A glutamine on a helix, flanked by a glutamate and an aspartate about a turn to either side, sat at the center of this site. The target was a DUF1722 domain-containing protein from Staphylococcus, possibly just one domain of it, and the binder was a 117-residue nanobody. All structures and binding effects here were computed, not measured, and may be mistaken.

Target sequence: MKEITKIQKYWHYQKYNVMMRDYRDYLHIKTIIKHGATYEELIQAIDTILQKPIGHKAFINTFQHLWGYFKKEATIEEKEHYLQIMDLLESQSTHYTSYIHFIQQLIQKYNNQYLYQSAIMDIS

Starting nanobody: QVQLVESGGGLVQPGGSLRLSCAASRSISSSAVVGWYRQAPGKERESVASHPSSYSALYADSVKGRFTISRDNAKNTVYLQMNSLKPEDTAVYYCTTREVGSVEKSWGQGTQVTVSS

Computed backbone of the complex, before any changes:
């Protein structure tokens, strides 16, 4: 497999894990890829970022971004649940795993092939 | 625009109970998310309960197991049953509604709850 293909697949897999740590780290990884980072450099940079805890503001941004893939096709019930989760996130809820489970259910229900390849699907 | 008026606040001893009511000026949509927020002196406003029509209510960890939100759409009323009250529950409590398609919440004026011996 060509190195650029390995880089693109690994970044696709990890981008939302990185984004929910810190949005600046997400932009940093995009920048080093654009400027020719090797596959090994990518793995090391991401491994470093993923040692950080989930950032609350970064999680909210990531959650809204992931929701964006479904908001047009989502049912009224799913939209209500999204708003409910946003209420709890505004009150500093840190139940991130259960909120990601909602996104996983949407990915499965709507068969989003792009997001099926994300590390989001591996969160238990 | 719907108007929301809270009632049922007051002074109660620790361990006591209160039931807050929130009257809406018109019908609350079957697709609206209703909720209760609170704001203690010097603190940010926080959600304590959020209740969509189609999902079970969710609660802030600090009140889970003690507070119960319910809604009576026929009476255009939202309730918050507060049991096992603690001094840290002292706050102004606000009722809210938000339509699925709206970015704006409707807010009541609030009702004071004071938990003190």
């Amino acid at each position: 497999m060509k190195e650029i293909t390995k880089i693109q697949k690994y970044w696709h897999y990890q981008k939302y894990n990185v984004m929910m740590r810190d949005y600046r780290d997400y932009l940093h990884i995009k920048t080093i890829i654009k400027h020719g980072a090797t596959y090994e450099e990518l793995i090391q940079a991401i491994d470093t970022i993923l040692q950080k805890p989930i950032g609350h503001k970064a999680f909210i941004n990531t959650f809204q971004h992931l929701w964006g893939y479904f908001k047009k096709e989502a049912t009224i019930e799913e939209k209500e649940h999204y708003l409910q989760i946003m209420d709890l996130l505004e009150s500093q809820s840190t139940h991130y795993t259960s909120y990601i489970h909602f996104i996983q259910q949407l990915i499965q229900k709507y068969n989003n092939q792009y997001l099926y390849q994300s590390a989001i699907m591996d969160i238990s | 625009q719907v108007q929301l008026v809270e009632s049922g606040g007051g002074l109660v001893q620790p361990g006591g109970s209160l039931r807050l009511s929130c009257a809406a000026s018109r019908s609350i949509s079957s697709s609206a998310v209703v909720g209760w927020y609170r704001q203690a002196p010097g603190k940010e406003r926080e959600s304590v309960a959020s209740h969509p029509s189609s999902y079970s209510a969710l609660y802030a960890d600090s009140v889970k197991g003690r507070f119960t939100i319910s809604r009576d759409n026929a009476k255009n009323t939202v309730y918050l049953q507060m049991n096992s009250l603690k001094p840290e529950d002292t706050a102004v409590y606000y009722c809210t509604t938000r339509e699925v398609g709206s970015v704006e919440k409707s807010w009541g004026q609030g009702t004071q709850v004071t938990v003190s011996s």

Numbering ran sequentially along each chain, not by an antibody scheme. The nanobody's CDR2 lay along the target's E80, Q84 and D87. CDR3 covered I76, K79 and L83, and its K105 formed salt bridges with D87 and E90. Each round was compared with the parent sequence, meaning the best design up to then. All substitutions were in the nanobody.

Round 1 combined S56N in CDR2 with V100T in CDR3, and predicted affinity fell sharply. S56 had hydrogen-bonded through its backbone to the target's Q84, while V100 rested against I76, K79 and E80. The variant could not be placed reliably. Threonine puts a hydroxyl where valine had a methyl, which may have suited that partly greasy patch poorly, but S56N could also have been responsible.

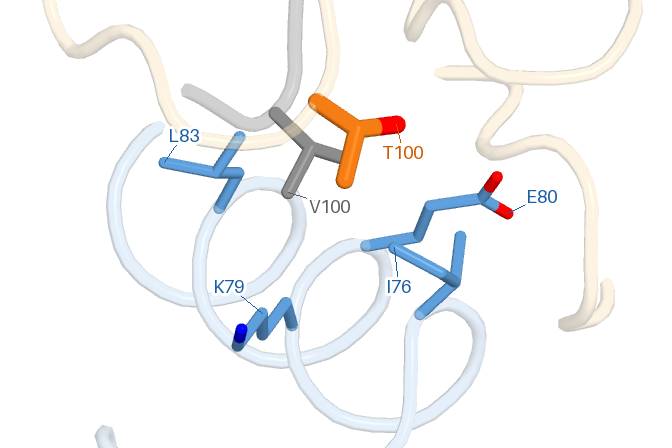
V100T overlaid on the parent's pose near target I76, K79, E80 and L83, with the old side chain gray, the new one orange and target residues blue. These views use one predicted model apiece and draw its polar contacts as dashes; the text follows the consensus of the predictions, so the two can differ.

S54K and L58M, both in CDR2, left predicted binding about unchanged in round 2. Lysine kept serine's contact with the target's E77 and its backbone hydrogen bond to E80, but lost the side-chain bond and formed no salt bridge. Methionine covered Q84 and L88 as leucine had, a plausible fit for a flexible hydrophobic chain. The parent sequence stayed.

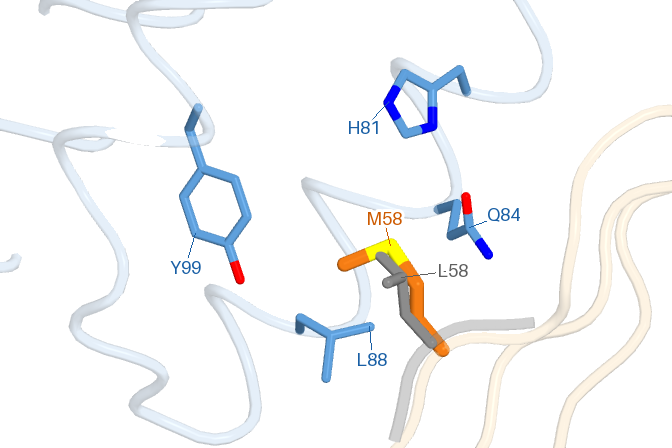
L58M beside target H81, Q84, L88 and Y99.

With S53T, L58P and Y59K in CDR2, the round 3 variant was predicted to bind far worse. S53 had held the target's E80 through both backbone and side chain, L58 had lain on Q84 and L88, and Y59 only grazed L88. No dependable pose emerged. Proline may have distorted the strand, though the three effects could not be separated.

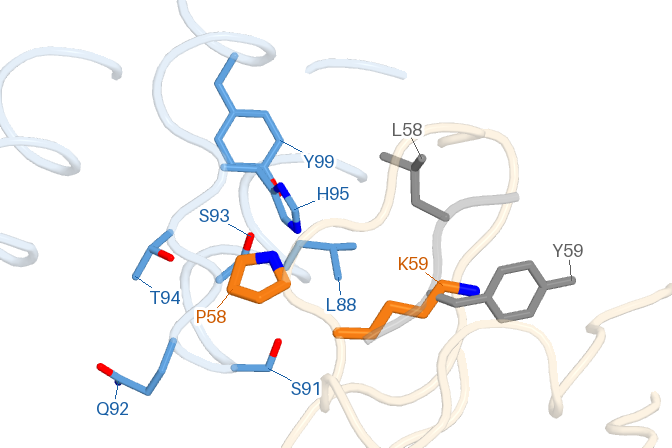
L58P and Y59K overlaid on the parent's pose near target L88, S91, H95 and Y99.

Round 4 tried S54A, S56F and V100A, which together were expected to reduce affinity greatly. The complex was too uncertain to read new contacts from. Alanine removed the S54 hydroxyl that had bonded to the target's E80 and shrank the side chain covering I76 and K79, while phenylalanine added bulk near Q84. Since round 2 had tolerated losing that hydroxyl, the other substitutions seemed likelier causes.

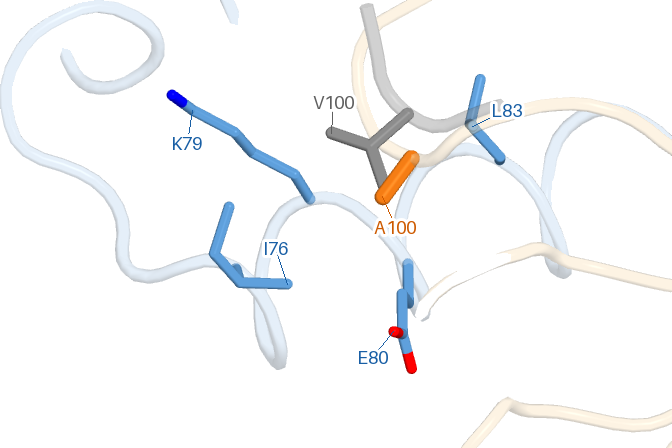
V100A overlaid on the parent's pose near target I76, K79, E80 and L83.

S53L, Y55S and V100Y came in round 5, and predicted binding was much weaker. Leucine could not replace the S53 side-chain bond to the target's E80, serine removed the ring that had leaned on H81, and tyrosine was far larger than V100. With no trustworthy pose, crowding at position 100 was only one possible explanation.

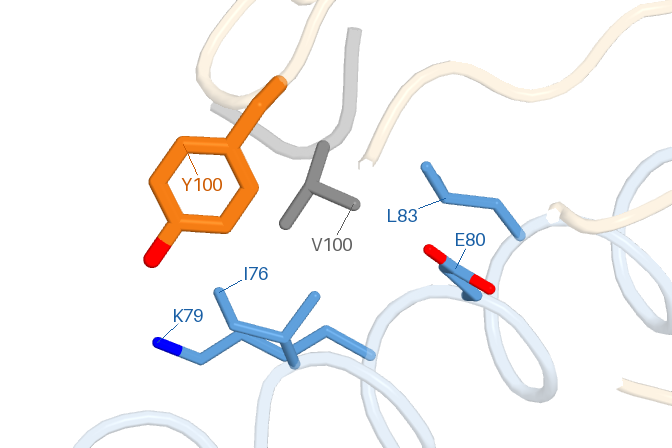
V100Y overlaid on the parent's pose near target I76, K79, E80 and L83.

In round 6, S31T in CDR1 plus L58Y brought a steep drop in predicted affinity. S31 had only brushed the target's I76 and E80, whereas L58 sat directly on Q84 and L88. The variant's position was unresolved. A rigid aromatic ring may have fitted badly where leucine and methionine had both been accommodated.

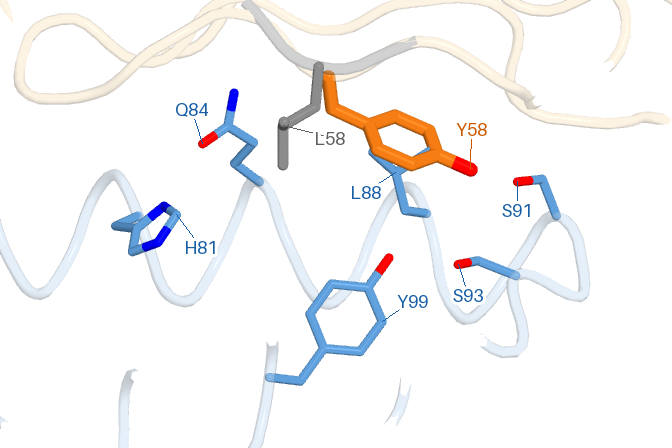
L58Y overlaid on the parent's pose near target H81, Q84, L88 and Y99.

Round 7 paired S31R with R98E in CDR3 and was predicted to bind much worse. R98 had lain against the target's L83, close to D87. No convincing complex formed, but putting a negative charge beside that acidic surface could have caused repulsion. The large arginine at position 31 may also have contributed.

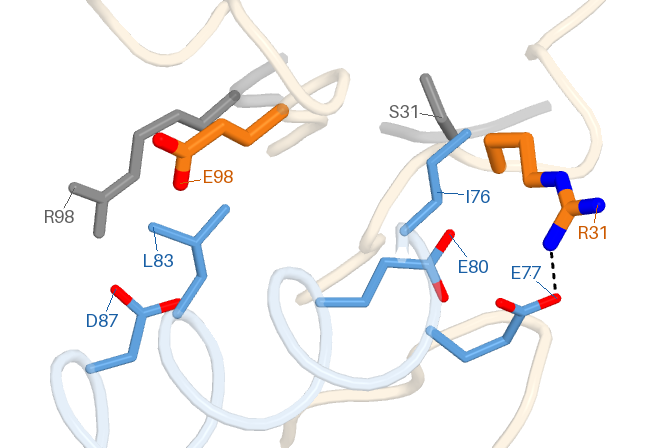
S31R and R98E with target I76, E77, E80, L83 and D87.

Predicted affinity also fell a long way with S50Q, L58I and R98H in round 8. S50, in CDR2, had nestled against the target's Q84 and D87 and hydrogen-bonded to both. Glutamine lengthened that side chain, isoleucine changed the branching over L88, and histidine shortened the reach toward L83. The pose was too doubtful to show which mattered.

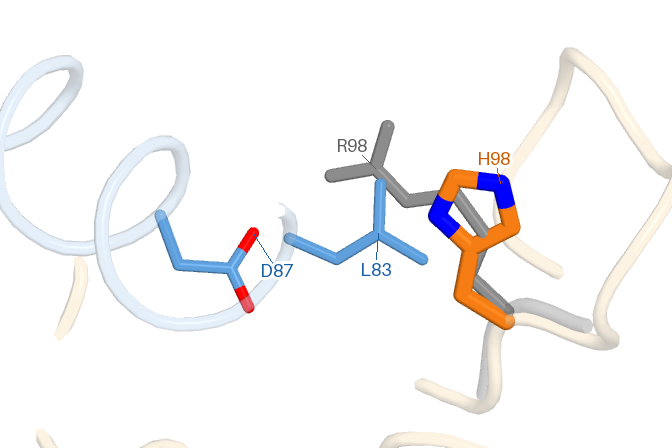
R98H overlaid on the parent's pose near target L83 and D87.

The round 9 set of S30G in CDR1, S50A and Y59L was expected to reduce affinity severely, and it gave no settled binding mode. S30 and Y59 had been marginal contacts, near the target's E80 and L88 respectively. Alanine removed the S50 hydroxyl that bonded to D87, the most obvious loss, although it was not tested alone.

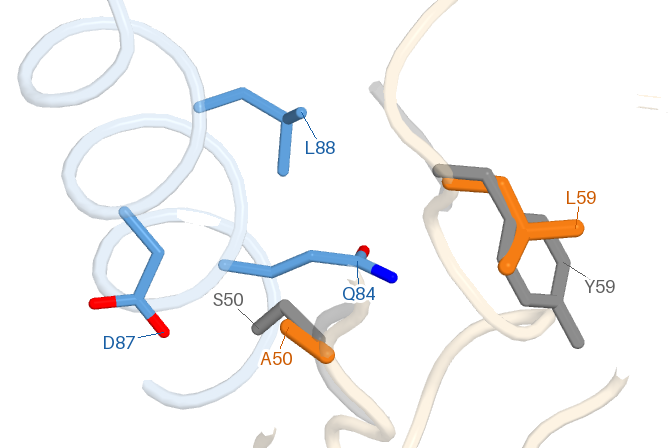
S50A and Y59L overlaid on the parent's pose near target Q84, D87 and L88.

For S50R with P52Y in round 10, predicted binding was far weaker. Both original CDR2 residues were small and pressed against the target helix, S50 at Q84 and D87, and P52 at E80 and Q84. The variant could not be positioned with confidence. Arginine complemented D87 in charge, but there was probably too little room for such large side chains.

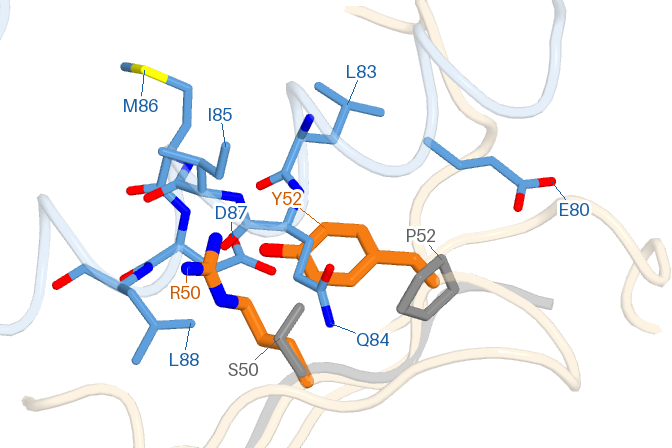
S50R and P52Y overlaid on the parent's pose near target E80, L83, Q84 and D87.

Round 11 introduced P52S and A57P in CDR2, and predicted affinity rose. Serine preserved proline's packing on the target's E80 and Q84 and added a hydrogen bond to Q84. Position 57 still only skimmed Q84, so any benefit from its proline may have come through loop shape. Nanobody Y55 gained contact with the target's F102, and L58 with I85, while framework Y37 lost its bond to E90 and a little packing was lost on D87 and S91. Neither substitution was isolated, and both went into the new parent sequence.

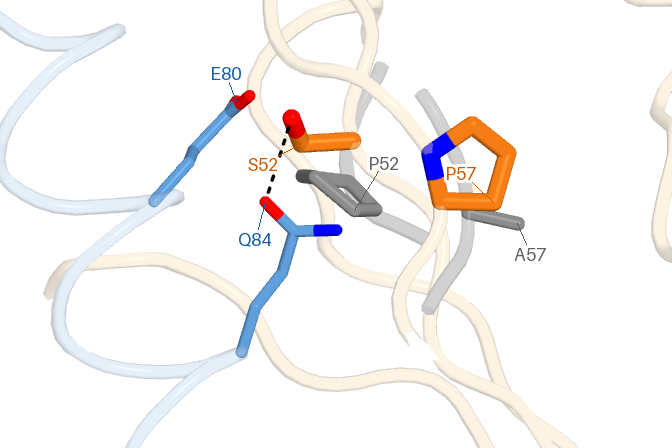
P52S and A57P beside target E80 and Q84.

Y55R with Y59H, in round 12, was predicted to bind far worse than this parent. Tyrosine 55 had spread across the target's E77, E78, H81 and F102. Arginine formed a salt bridge with E77 but left E78 and F102, and histidine 59 stayed peripheral. Nanobody S52 traded its bond to Q84 for one to E80, and S53 lost its bonds to E80. The salt bridge apparently could not offset the rearrangement.

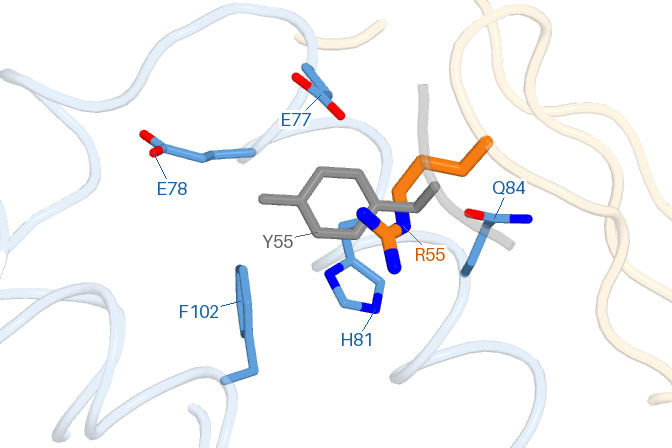
Y55R among target E77, E78, H81, Q84 and F102.

In round 13, S56P and the CDR3 substitution E99D made little difference to predicted affinity. Proline kept the backbone hydrogen bond to the target's Q84, which evidently did not need the serine side chain. The shorter aspartate lost an already faint contact with L83. The pair was not adopted.

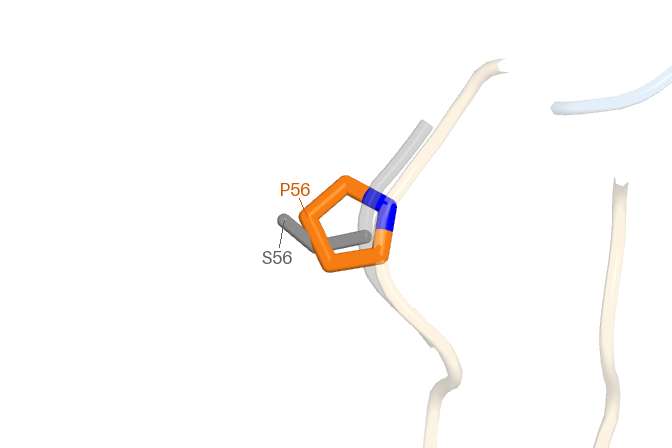
S56P, with no target residue close enough to be drawn.

L58Y and Y59P made predicted binding much weaker in round 14. Tyrosine still touched the target's Q84 and L88 but lost leucine's contact with I85, and proline remained at the edge of L88. Nanobody S50 stopped packing on Q84, and the backbone bonds from S47 to S91 and from S53 to E80 disappeared, though a few contacts formed elsewhere. As in round 6, the ring at position 58 was a suspect, but proline could have bent the strand too.

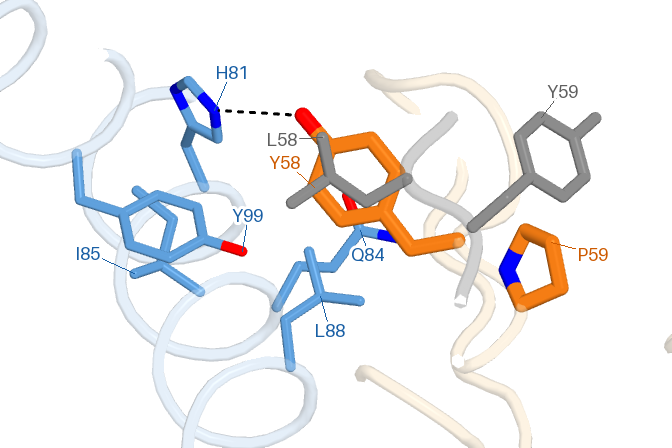
L58Y and Y59P near target H81, Q84, I85, L88 and Y99.

Round 15 brought together S31F, S54K and Y55W, with a large fall in predicted affinity. In this parent, the S31 backbone bonded to the target's E80, whereas phenylalanine made no lasting contact. Lysine still lay on E77. Tryptophan bonded to the E77 backbone and kept H81 and F102, but left E78. Nanobody S52 lost its bond to Q84 and V100 slipped off K79, suggesting that added bulk had unsettled the loops.

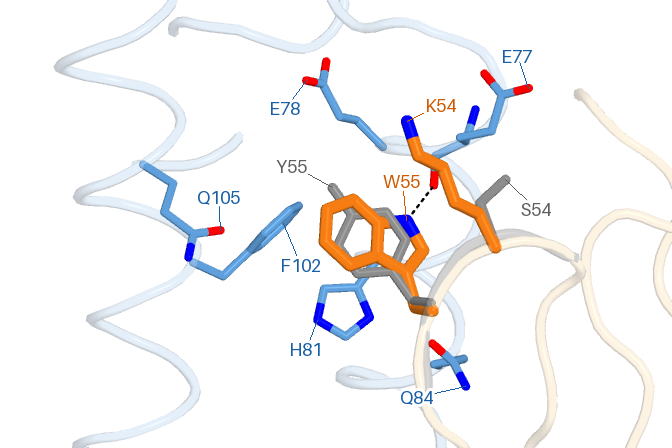
Y55W and S54K near target E77, E78, H81, Q84 and F102.

Predicted affinity held roughly level with S31Y, A32H and S52N in round 16. Tyrosine lost the backbone bond to the target's E80, but neighboring histidine in CDR1 packed on E77 and E80 and replaced alanine's backbone bond to E80 with a side-chain one. Asparagine retained the bond to Q84 while giving up serine's packing. Nanobody S50 gained a bond to Q84 and lost the one to D87. The exchanges seemed to cancel, and the parent sequence stayed.

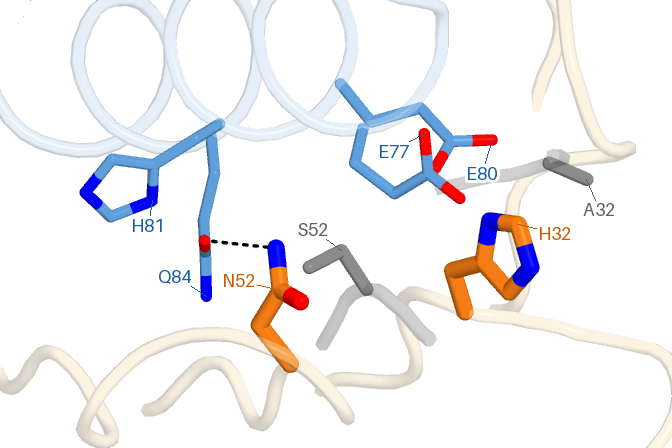
S52N and A32H beside target E77, E80, H81 and Q84.

Round 17 combined Y55N, S56P and E99D, and was predicted to bind better. Asparagine gave up tyrosine's broad coverage, but kept the target's H81 and hydrogen-bonded to the E77 backbone. P56 preserved the bond to Q84, and D99 hardly met L83. Nanobody S52 now bonded to E80 as well as Q84, and V33 and S50 gained packing, although S53 let go of E80. Because S56P and E99D had been neutral in round 13, Y55N made the difference in this background. Tryptophan had also reached the E77 backbone, so asparagine's compactness probably mattered as well. All three substitutions were kept.

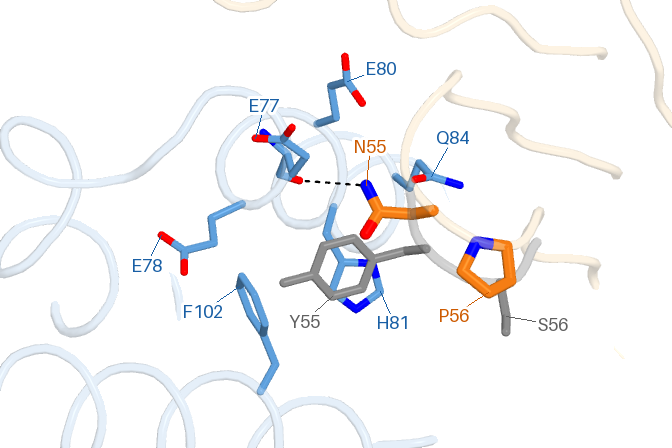
Y55N and S56P near target E77, E78, E80, H81, Q84 and F102.

That design was the best overall. It carried P52S, Y55N, S56P, A57P and E99D, had a confidently modelled interface, and was predicted to bind far better than the starting nanobody.

Final nanobody: QVQLVESGGGLVQPGGSLRLSCAASRSISSSAVVGWYRQAPGKERESVASHSSSNPPLYADSVKGRFTISRDNAKNTVYLQMNSLKPEDTAVYYCTTRDVGSVEKSWGQGTQVTVSS

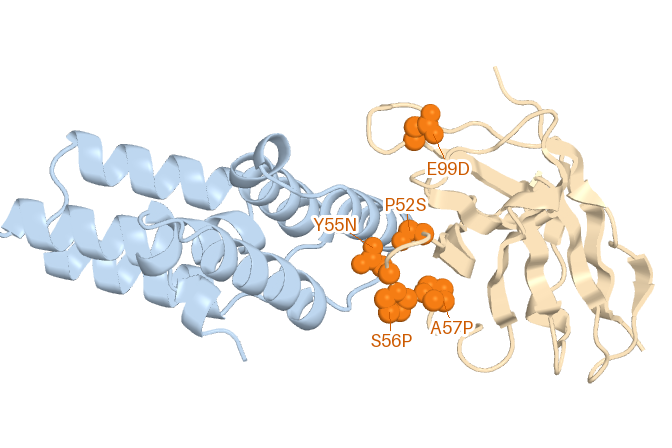
The final complex, with the target pale blue, the nanobody pale orange and side chains that differ from the start as orange spheres.

The predictions favored compact, polar CDR2 residues against the target's E77, E80, Q84 and D87. That meant serine at 50 for D87, serine at 52 bridging E80 and Q84, serine at 54 for E80, and asparagine at 55 for the E77 backbone. Position 56 reached Q84 through its backbone, and prolines fitted at 56 and 57. Around this core, the preferred design had leucine at 58 over I85 and L88, valines at 33 and 100 against L83, and positive R98 and K105 facing D87, with K105 also reaching E90. Framework Y37, S47 and D61 added hydrogen bonds to the target's D87, S91 and H95, respectively.

The predictions disfavored variants with large side chains at 50, tyrosine or proline at 58, arginine or tryptophan at 55, or any tested replacement of R98 or V100. Those substitutions always came with others, so each warning was tentative. Adding positive charge near this acidic helix was not enough to raise predicted affinity, and a close fit with well-placed hydrogen bonds appeared to matter more.